Single changes to an antibody Fv against an HPr family phosphocarrier protein

The target is an HPr family phosphocarrier protein from Lachnospiraceae.

Target sequence: MYNKKTVIRLNTLDDVQEFVGAASKCDFDIDLKYRQILIDAKSLLGVIGIGTNNDFKVCYMGDDQAFDNVVDKFTVA

Starting Fv, each chain numbered sequentially: VH: QVQLVQSGAEVKKPGASVKVSCKAFGYTNTKRRIHWVRQAPGQGLEWVGWIYLSGSFPNYAQKFQGRVTMTRDTSISTAYMELSRLRSDDTAVYYCARIVSSATNNMIWGQGTMVTVSS VL: DIQMTQSPSSVSASVGDRVTIACRASESILILVNWYQQRPGKAPQLLIYAASNLHSGVPSRFSGSGSGTDFTLTINSLQPEDFATYYCQQPFSITKTFGGGTKLEIK

Co-folded model of the target and the binder:
């Protein structure tokens, strides 16, 4: 059971690189849900493959304040 | 450095259930998901599903929906795969595996558990 | 689930031959395909990742290509140790679907 779920939007390739970079520093798995697809948030090629300007549900179970701050930065209101 | 150690071989009759365990050893092992893959004798690899080891929300291949249950016990770093209503074509080696590199999606594999379903 | 269709299911070839194995995904997976080699009685070993990148220690006679839905693995100058079964796999989604495999037999 994920204990953290929020919707984010990554508008530019720089946003994608920042998000994937932060996710990659976490020692727990992080999922991005796009429609019916769950991809590895740590996979730069996977995230780029879906594309920018899409809403992703970021799902994870774990605590990392630096990653939480990056998630909050991209959270859709 | 991560090792996956599986439970021993099982012999079952059609209609029974089997529960295979997979214990993870190594750094941060309770926070990583475990995949299950099977291989029938002389056949190819077949992905069964995964369980998020730190959370209890599995994803199953469509073929196994309704017959497979994946669970975990985080206190002992162990994942379980239970397959019910066994039939002879479920005879296979069942592997647990986890991804060690997100860049390449390379995996480490358990030693495998032979499940034999004999009528 | 993304389906991976692999062909041929088996091939017989001689040492020194060039062998090509095909893999087709049911939807685009960009370049996100892995190839595995499995020898009898052993777990699969990663050979190629992201369609064309050789994993560490893999001989240069192996190569991969493709994008979108169509991918190939090529072995140039087949060696006796290449006698194995080869699988493509899509790691694009969390559901890590494998192709049906290609058994390479050396004549």
């Amino acid at each position: 059971m994920y204990n953290k779920k929020t919707v984010i939007r990554l508008n530019t390739l720089d946003d994608v690189q920042e998000f994937v970079g932060a996710a990659s520093k976490c020692d727990f798995d992080i999922d991005l849900k796009y429609r019916q697809i769950l991809i590895d948030a740590k996979s730069l090629l996977g995230v780029i493959g879906i594309g920018t300007n899409n809403d992703f549900k970021v799902c994870y179970m774990g605590d990392d304040q630096a990653f939480d701050n990056v998630v909050d930065k991209f959270t859709v209101a | 450095q991560v090792q996956l150690v599986q439970s021993g071989a099982e012999v079952k009759k059609p209609g029974a259930s089997v529960k295979v365990s997979c214990k993870a050893f190594g750094y941060t092992n309770t926070k990583r998901r475990i995949h299950w893959v099977r291989q029938a004798p002389g056949q190819g690899l077949e992905w069964v599903g995964w369980i998020y080891l730190s959370g209890s929300f599995p994803n199953y291949a469509q073929k196994f929906q309704g017959r497979v249950t994946m669970t975990r016990d985080t206190s002992i770093s162990t994942a379980y795969m239970e397959l019910s209503r066994l039939r002879s074509d479920d005879t296979a080696v069942y592997y647990c595996a986890r991804i060690v590199s997100s860049a390449t999606n390379n995996m480490i594999w358990g030693q495998g558990t032979m499940v034999t379903v004999s009528s | 689930d993304i389906q991976m269709t692999q062909s041929p299911s088996s091939v017989s070839a001689s040492v020194g031959d060039r062998v090509t194995i095909a893999c087709r995904a049911s939807e685009s997976i960009l370049i996100l395909v892995n190839w595995y080699q499995q020898r009898p009685g052993k777990a699969p070993q990663l050979l190629i990742y992201a369609a064309s990148n050789l994993h560490s220690g893999v001989p240069s006679r192996f190569s991969g290509s493709g994008s979108g839905t169509d991918f190939t693995l090529t072995i140039n100058s087949l060696q006796p140790e290449d006698f194995a079964t080869y699988y493509c796999q899509q790691p694009f989604s969390i559901t890590k679907t494998f192709g049906g495999g290609t058994k390479l037999e050396i004549k």

All structures and outcomes here are computed rather than measured, with binding judged from predicted interfaces.

1. Heavy R32I changes a CDR-H1 arginine that forms a salt bridge with target D29 but also sits near the positive charge of target K42. Predicted binding is about the same, so the starting Fv remains the working design. Isoleucine still touches D29, and nearby loop contacts rearrange, with heavy T28 gaining a hydrogen bond to target D27. Lost attraction and relieved repulsion may roughly cancel.

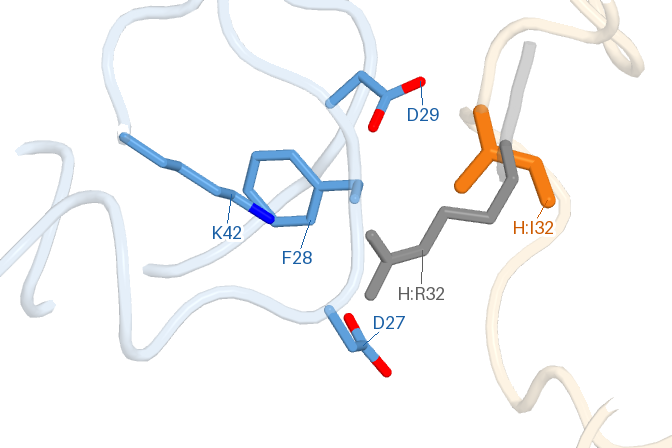
Heavy R32I, with the old side chain in gray, the new one in orange, and target D27, F28, D29 and K42 in blue. Throughout, dashed lines are the polar contacts of just the one model drawn; the text counts only contacts that most of the models share.

2. Heavy R32F puts an aromatic ring in place of the same arginine, beside target D29 and K42. This variant scores about level with the working design. The ring rests against D29 in a shifted pose, and heavy K31 trades its salt bridge with target D27 for a backbone hydrogen bond with D29. The loop seems able to compensate for the missing charge.

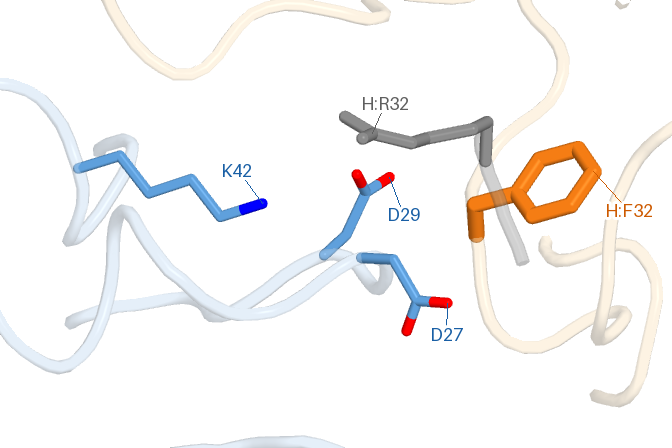
Heavy R32F beside target D27, D29 and K42.

3. Heavy S102R replaces a CDR-H3 serine that hydrogen bonds to target D40 and lies against target K42. Predicted affinity falls. The complex cannot be modelled reliably, so the new contacts are unknown. Arginine could in principle pair with D40, but its bulk and its charge next to K42 may count against it.

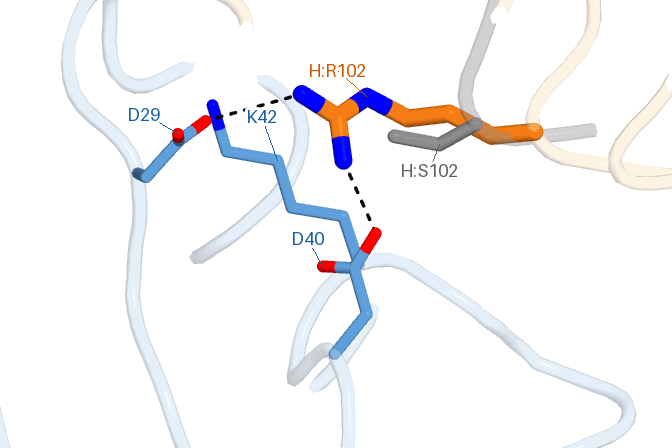
Heavy S102R with target D29, D40 and K42.

4. Heavy Y52R changes a CDR-H2 tyrosine that rests on target D29 and hydrogen bonds to its backbone. The variant underperforms in silico and has no dependable binding geometry. A flexible, charged side chain probably cannot reproduce the way tyrosine combines a flat packing surface with a well-placed hydroxyl, even beside an acidic residue.

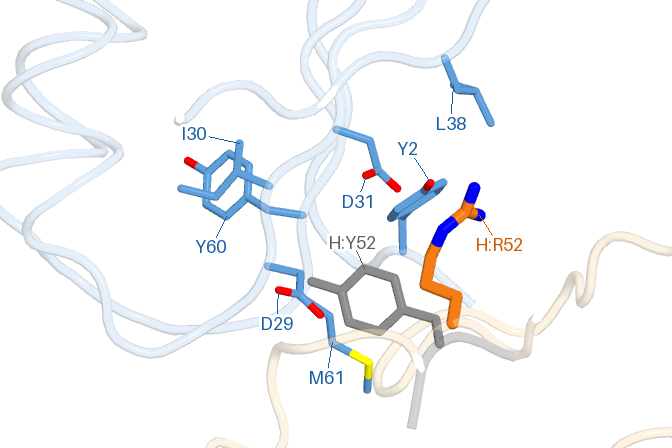
Heavy Y52R laid onto the working design's pose, among target residues including Y2, D29, D31 and M61.

5. Heavy R33I removes a CDR-H1 arginine that forms salt bridges with target D29 and D31 and hydrogen bonds to D29 through its own backbone. Predicted binding is much weaker, and the Fv cannot be placed with confidence. Isoleucine offers the aspartates neither charge nor side-chain hydrogen bonds, which suggests that the arginine anchors this region.

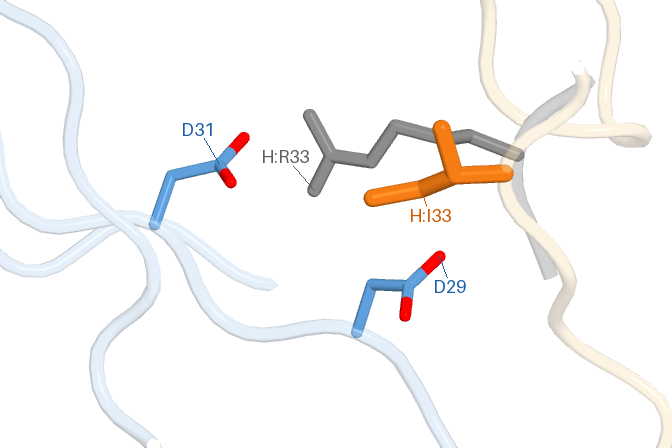
Heavy R33I laid onto the working design's pose, with target D29 and D31.

6. Heavy V100T alters a CDR-H3 valine that has no consistent contact with the target. Predicted affinity is essentially unchanged. Threonine also stays off the target, although backbone hydrogen bonds rearrange between CDR-L3 and target Q36 and L38. A similarly shaped side chain outside the contact surface is probably easy to accommodate.

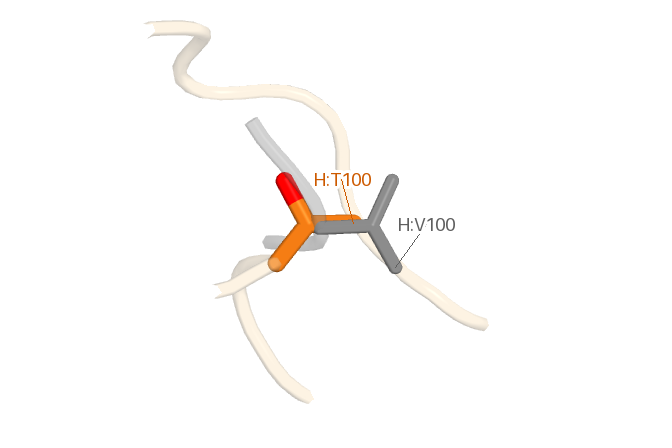
Heavy V100T, with no target residue near enough to draw.

7. Light I31L changes a CDR-L1 isoleucine that makes no lasting target contact and sits between the interface residues light L30 and L32. The variant scores above the working design and takes its place. Leucine makes no lasting contact either. Elsewhere, light I94 now touches target D40, and heavy R33 loses its salt bridge with target D29. The contacts do not clearly explain the gain, which may come from an effect on loop shape.

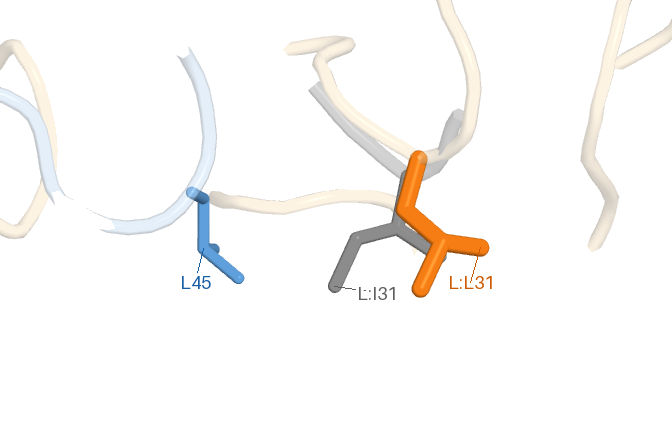
Light I31L with target L45.

8. Heavy K31H replaces a CDR-H1 lysine lying against target D27 and F28. Predicted binding is weaker than for the working design, which now carries light I31L. Histidine hydrogen bonds to target D40 instead, while target D29 loses its salt bridge with heavy R32 and its hydrogen bond with the heavy R33 backbone. The new bond apparently does not pay for disturbing the hold on D29.

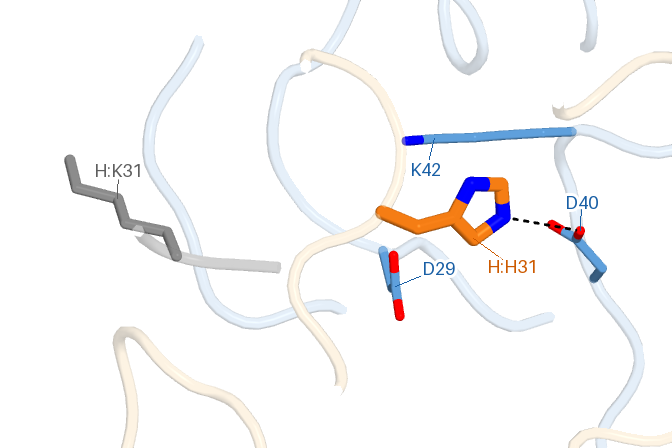
Heavy K31H with target D29, D40 and K42, the earlier binder laid onto the new pose.

9. Heavy S54G removes the side chain of a CDR-H2 serine that hydrogen bonds to the backbone of target M61. Predicted affinity falls. Glycine only grazes M61, and light I94 loses contact with target I39 and D40. The missing hydrogen bond is the likely cause, perhaps together with a more flexible loop.

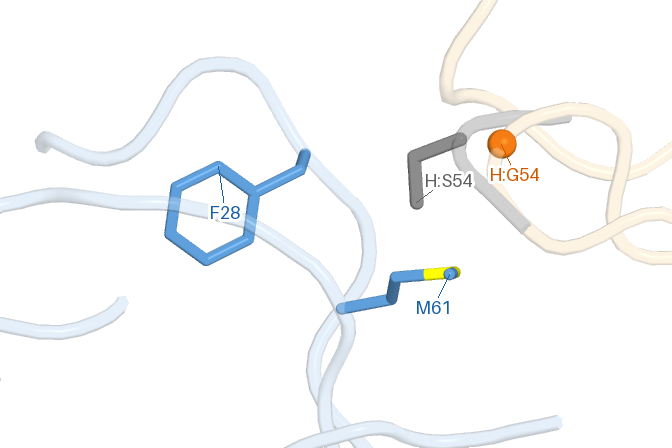
Heavy S54G near target F28 and M61.

10. Heavy N105R lengthens a CDR-H3 residue that only brushes target D40 and S43. The variant scores below the working design. Arginine does form a salt bridge with D40, but the pose moves, separating heavy F57 from target Y2 and light L32 from target L45. The lost packing may be worth more than the contacts gained, a reminder to judge a new charge pair by its effect on the whole interface.

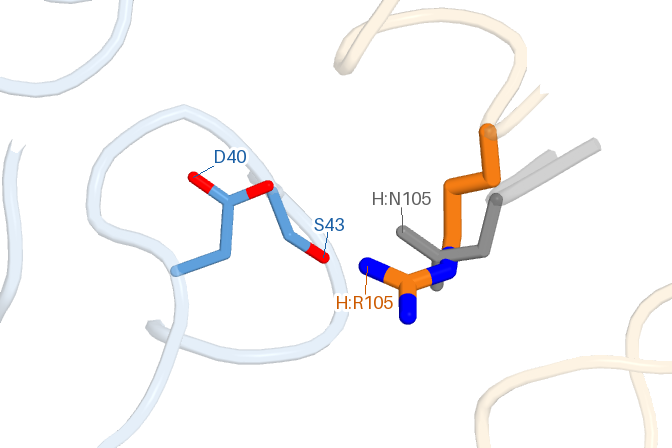
Heavy N105R beside target D40 and S43.

11. Heavy R33G strips away the arginine side chain that, in the working design, lies against target D29 and pairs with target D31. Predicted affinity falls sharply, and no trustworthy pose emerges. Glycine supplies neither charge nor side-chain packing, so the result supports an anchoring role for the arginine.

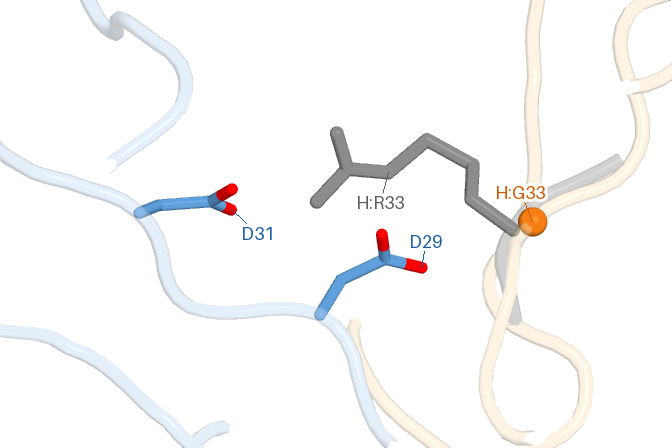
Heavy R33G overlaid on the working design's pose, next to target D29 and D31.

12. Heavy R33V puts a small branched side chain at the same position facing target D29 and D31. It underperforms by a wide margin in silico, again without a reliable structure. Since isoleucine, glycine and valine all cost heavily, the simplest inference is that this acidic patch needs the reach and positive charge they all lack.

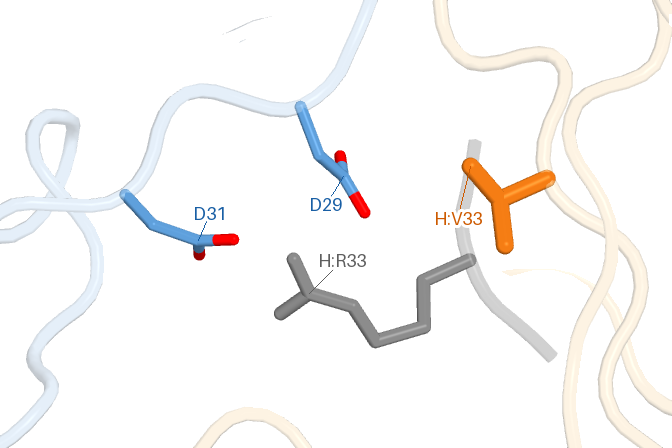
Heavy R33V with target D29 and D31.

13. Light L30I moves the branch point of a CDR-L1 side chain resting on target G49. Predicted binding holds about steady, and the change is not carried forward. Isoleucine touches both G49 and target I50. This part of the helix seems to accept either aliphatic shape, and the added contact brings no clear benefit.

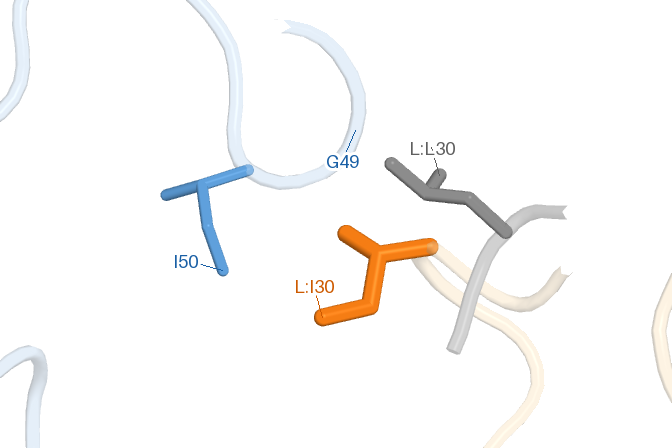
Light L30I with target G49 and I50, the earlier binder laid onto the new pose.

14. Heavy K31Y substitutes tyrosine for the lysine that contacts target D27 and F28. The result scores below the working design. Tyrosine leaves D27 and lies against target F28, M61 and G62, while heavy Y52 loses its hydrogen bond to the target D29 backbone. Both rings tried here give up D27 and disturb bonds to D29, so a flexible, positive lysine probably suits this acidic loop better.

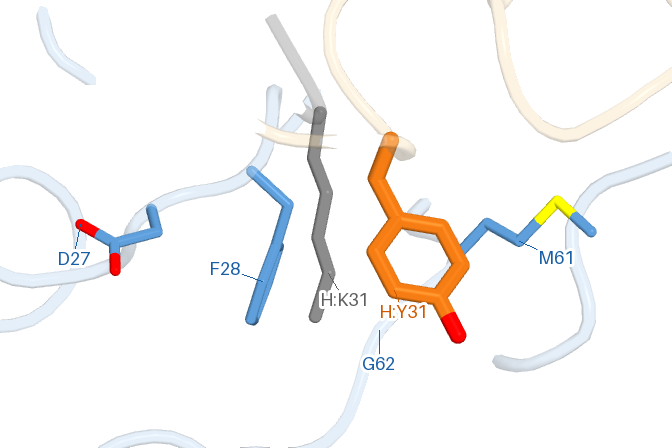
Heavy K31Y among target D27, F28, M61 and G62.

15. Heavy F57D changes a CDR-H2 phenylalanine that covers target M1 and Y2. Predicted binding is weaker. Aspartate keeps only the contact with M1, and light I94 draws away from target I39 and D40. A short, charged side chain presumably cannot replace the ring's nonpolar surface against methionine and tyrosine.

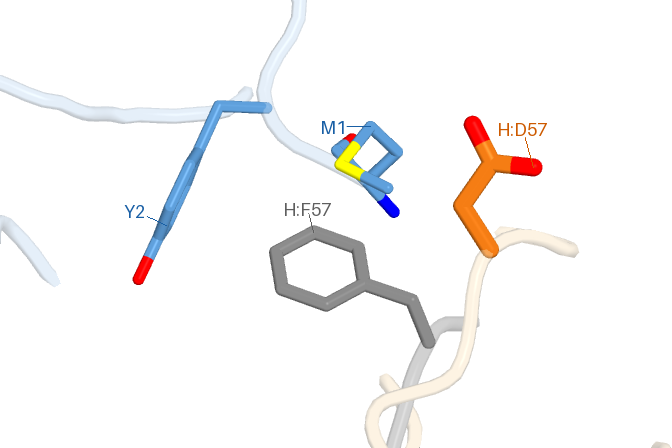
Heavy F57D beside target M1 and Y2.

16. Heavy Y52R is tried again, now with light I31L present. Here the tyrosine contacts target Y2 and D29 and hydrogen bonds to the backbones of target D29 and M61. Predicted affinity falls steeply, and the variant's placement is uncertain. The tyrosine is more extensively engaged in this background, which may explain why the loss is larger than in variant 4.

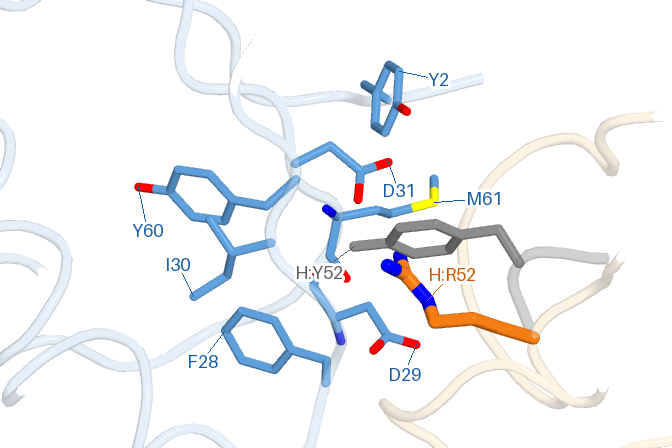
Heavy Y52R laid onto the working design's pose, with target residues including Y2, F28, D29 and M61.

17. Heavy R32H replaces the arginine that now touches target F28, pairs with target D29 and sits near target K42. The variant underperforms in silico. The pose shifts, leaving histidine in only marginal contact with target D27 and D29. Charge loss alone is an unlikely explanation, because isoleucine and phenylalanine are tolerated, albeit in the starting Fv. Both stay packed against D29, which may be the difference.

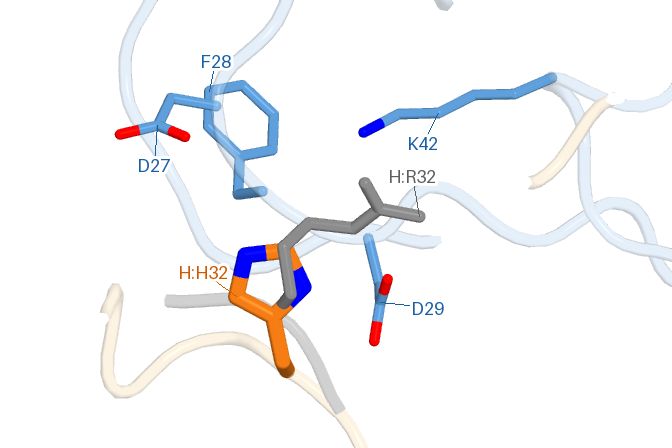
Heavy R32H near target D27, F28, D29 and K42.

18. Light I94L changes a CDR-L3 isoleucine that lies along target L38, I39 and D40 and shares a backbone hydrogen bond with L38. Predicted binding is much stronger, and this variant becomes the working design. Leucine keeps those contacts and also reaches target D31. Heavy R33 regains its salt bridge with target D29, and light F92 adds contact with target G46. Moving the branch away from the backbone probably lets both chains settle more closely onto the target.

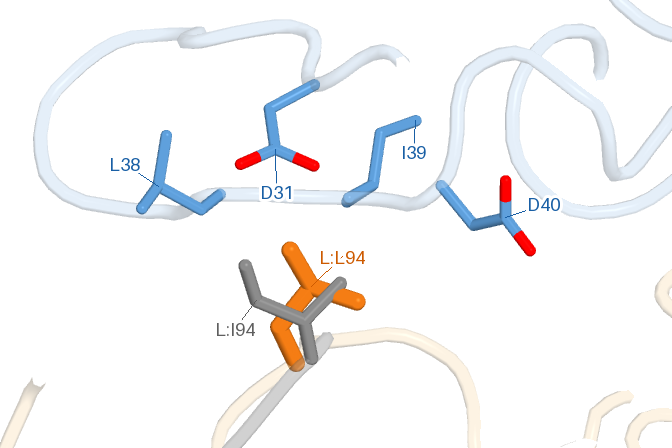
Light I94L with target D31, L38, I39 and D40.

The best design overall is light I31L/I94L, with the heavy chain unchanged. It scores far above the starting Fv, and its interface is predicted with confidence.

Final sequence: VH: QVQLVQSGAEVKKPGASVKVSCKAFGYTNTKRRIHWVRQAPGQGLEWVGWIYLSGSFPNYAQKFQGRVTMTRDTSISTAYMELSRLRSDDTAVYYCARIVSSATNNMIWGQGTMVTVSS VL: DIQMTQSPSSVSASVGDRVTIACRASESILLLVNWYQQRPGKAPQLLIYAASNLHSGVPSRFSGSGSGTDFTLTINSLQPEDFATYYCQQPFSLTKTFGGGTKLEIK

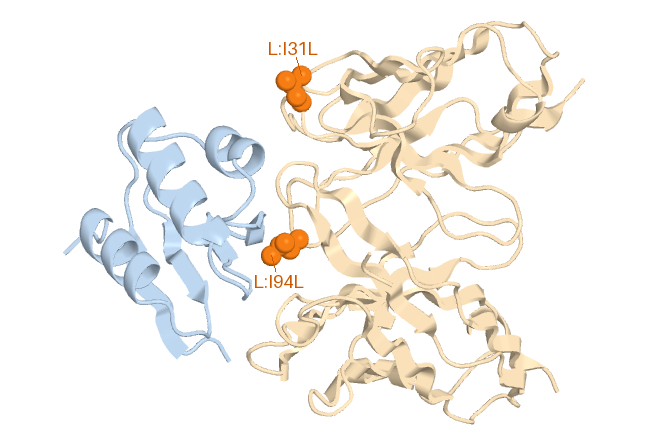
The whole final complex, with the target in pale blue, the binder in pale orange and the side chains that differ from the start as orange spheres.

On the heavy chain, the predictions favor positive side chains facing the target's acidic stretch of D27, D29 and D31. Heavy R33 is the clearest requirement, since every replacement tried brings a large loss. Heavy K31, paired with target D27, is preferred over histidine or tyrosine. Heavy position 32, close to target K42 as well as D29, is less dependent on charge and accepts isoleucine or phenylalanine in the starting Fv.

Around that charged center, the models favor aromatic packing and small hydrogen-bonding residues. Heavy Y52 supplies a ring and bonds to the target backbone at D29 and M61, while heavy F57 covers target M1 and Y2. Serine does better than arginine at heavy 102, beside target D40 and K42, and better than glycine at heavy 54.

On the light chain, the favored surface is hydrophobic. Light L30, L32 and F92 cover the target helix from L45 to I50, although light L32 and F92 are never varied. The largest predicted gain comes from leucine at light 94, fitted against target D31 and L38 to D40 with its backbone hydrogen bond intact. Leucine at light 31 also helps, apparently indirectly.

The predictions argue against adding arginine merely because an aspartate is nearby, as heavy positions 52, 102 and 105 show. They also disfavor histidine at heavy 31 or 32, and charged replacements for the contacting CDR-H2 aromatics. What they favor is keeping the heavy chain's charged and aromatic anchors while refining the shape of hydrophobic side chains in the light chain.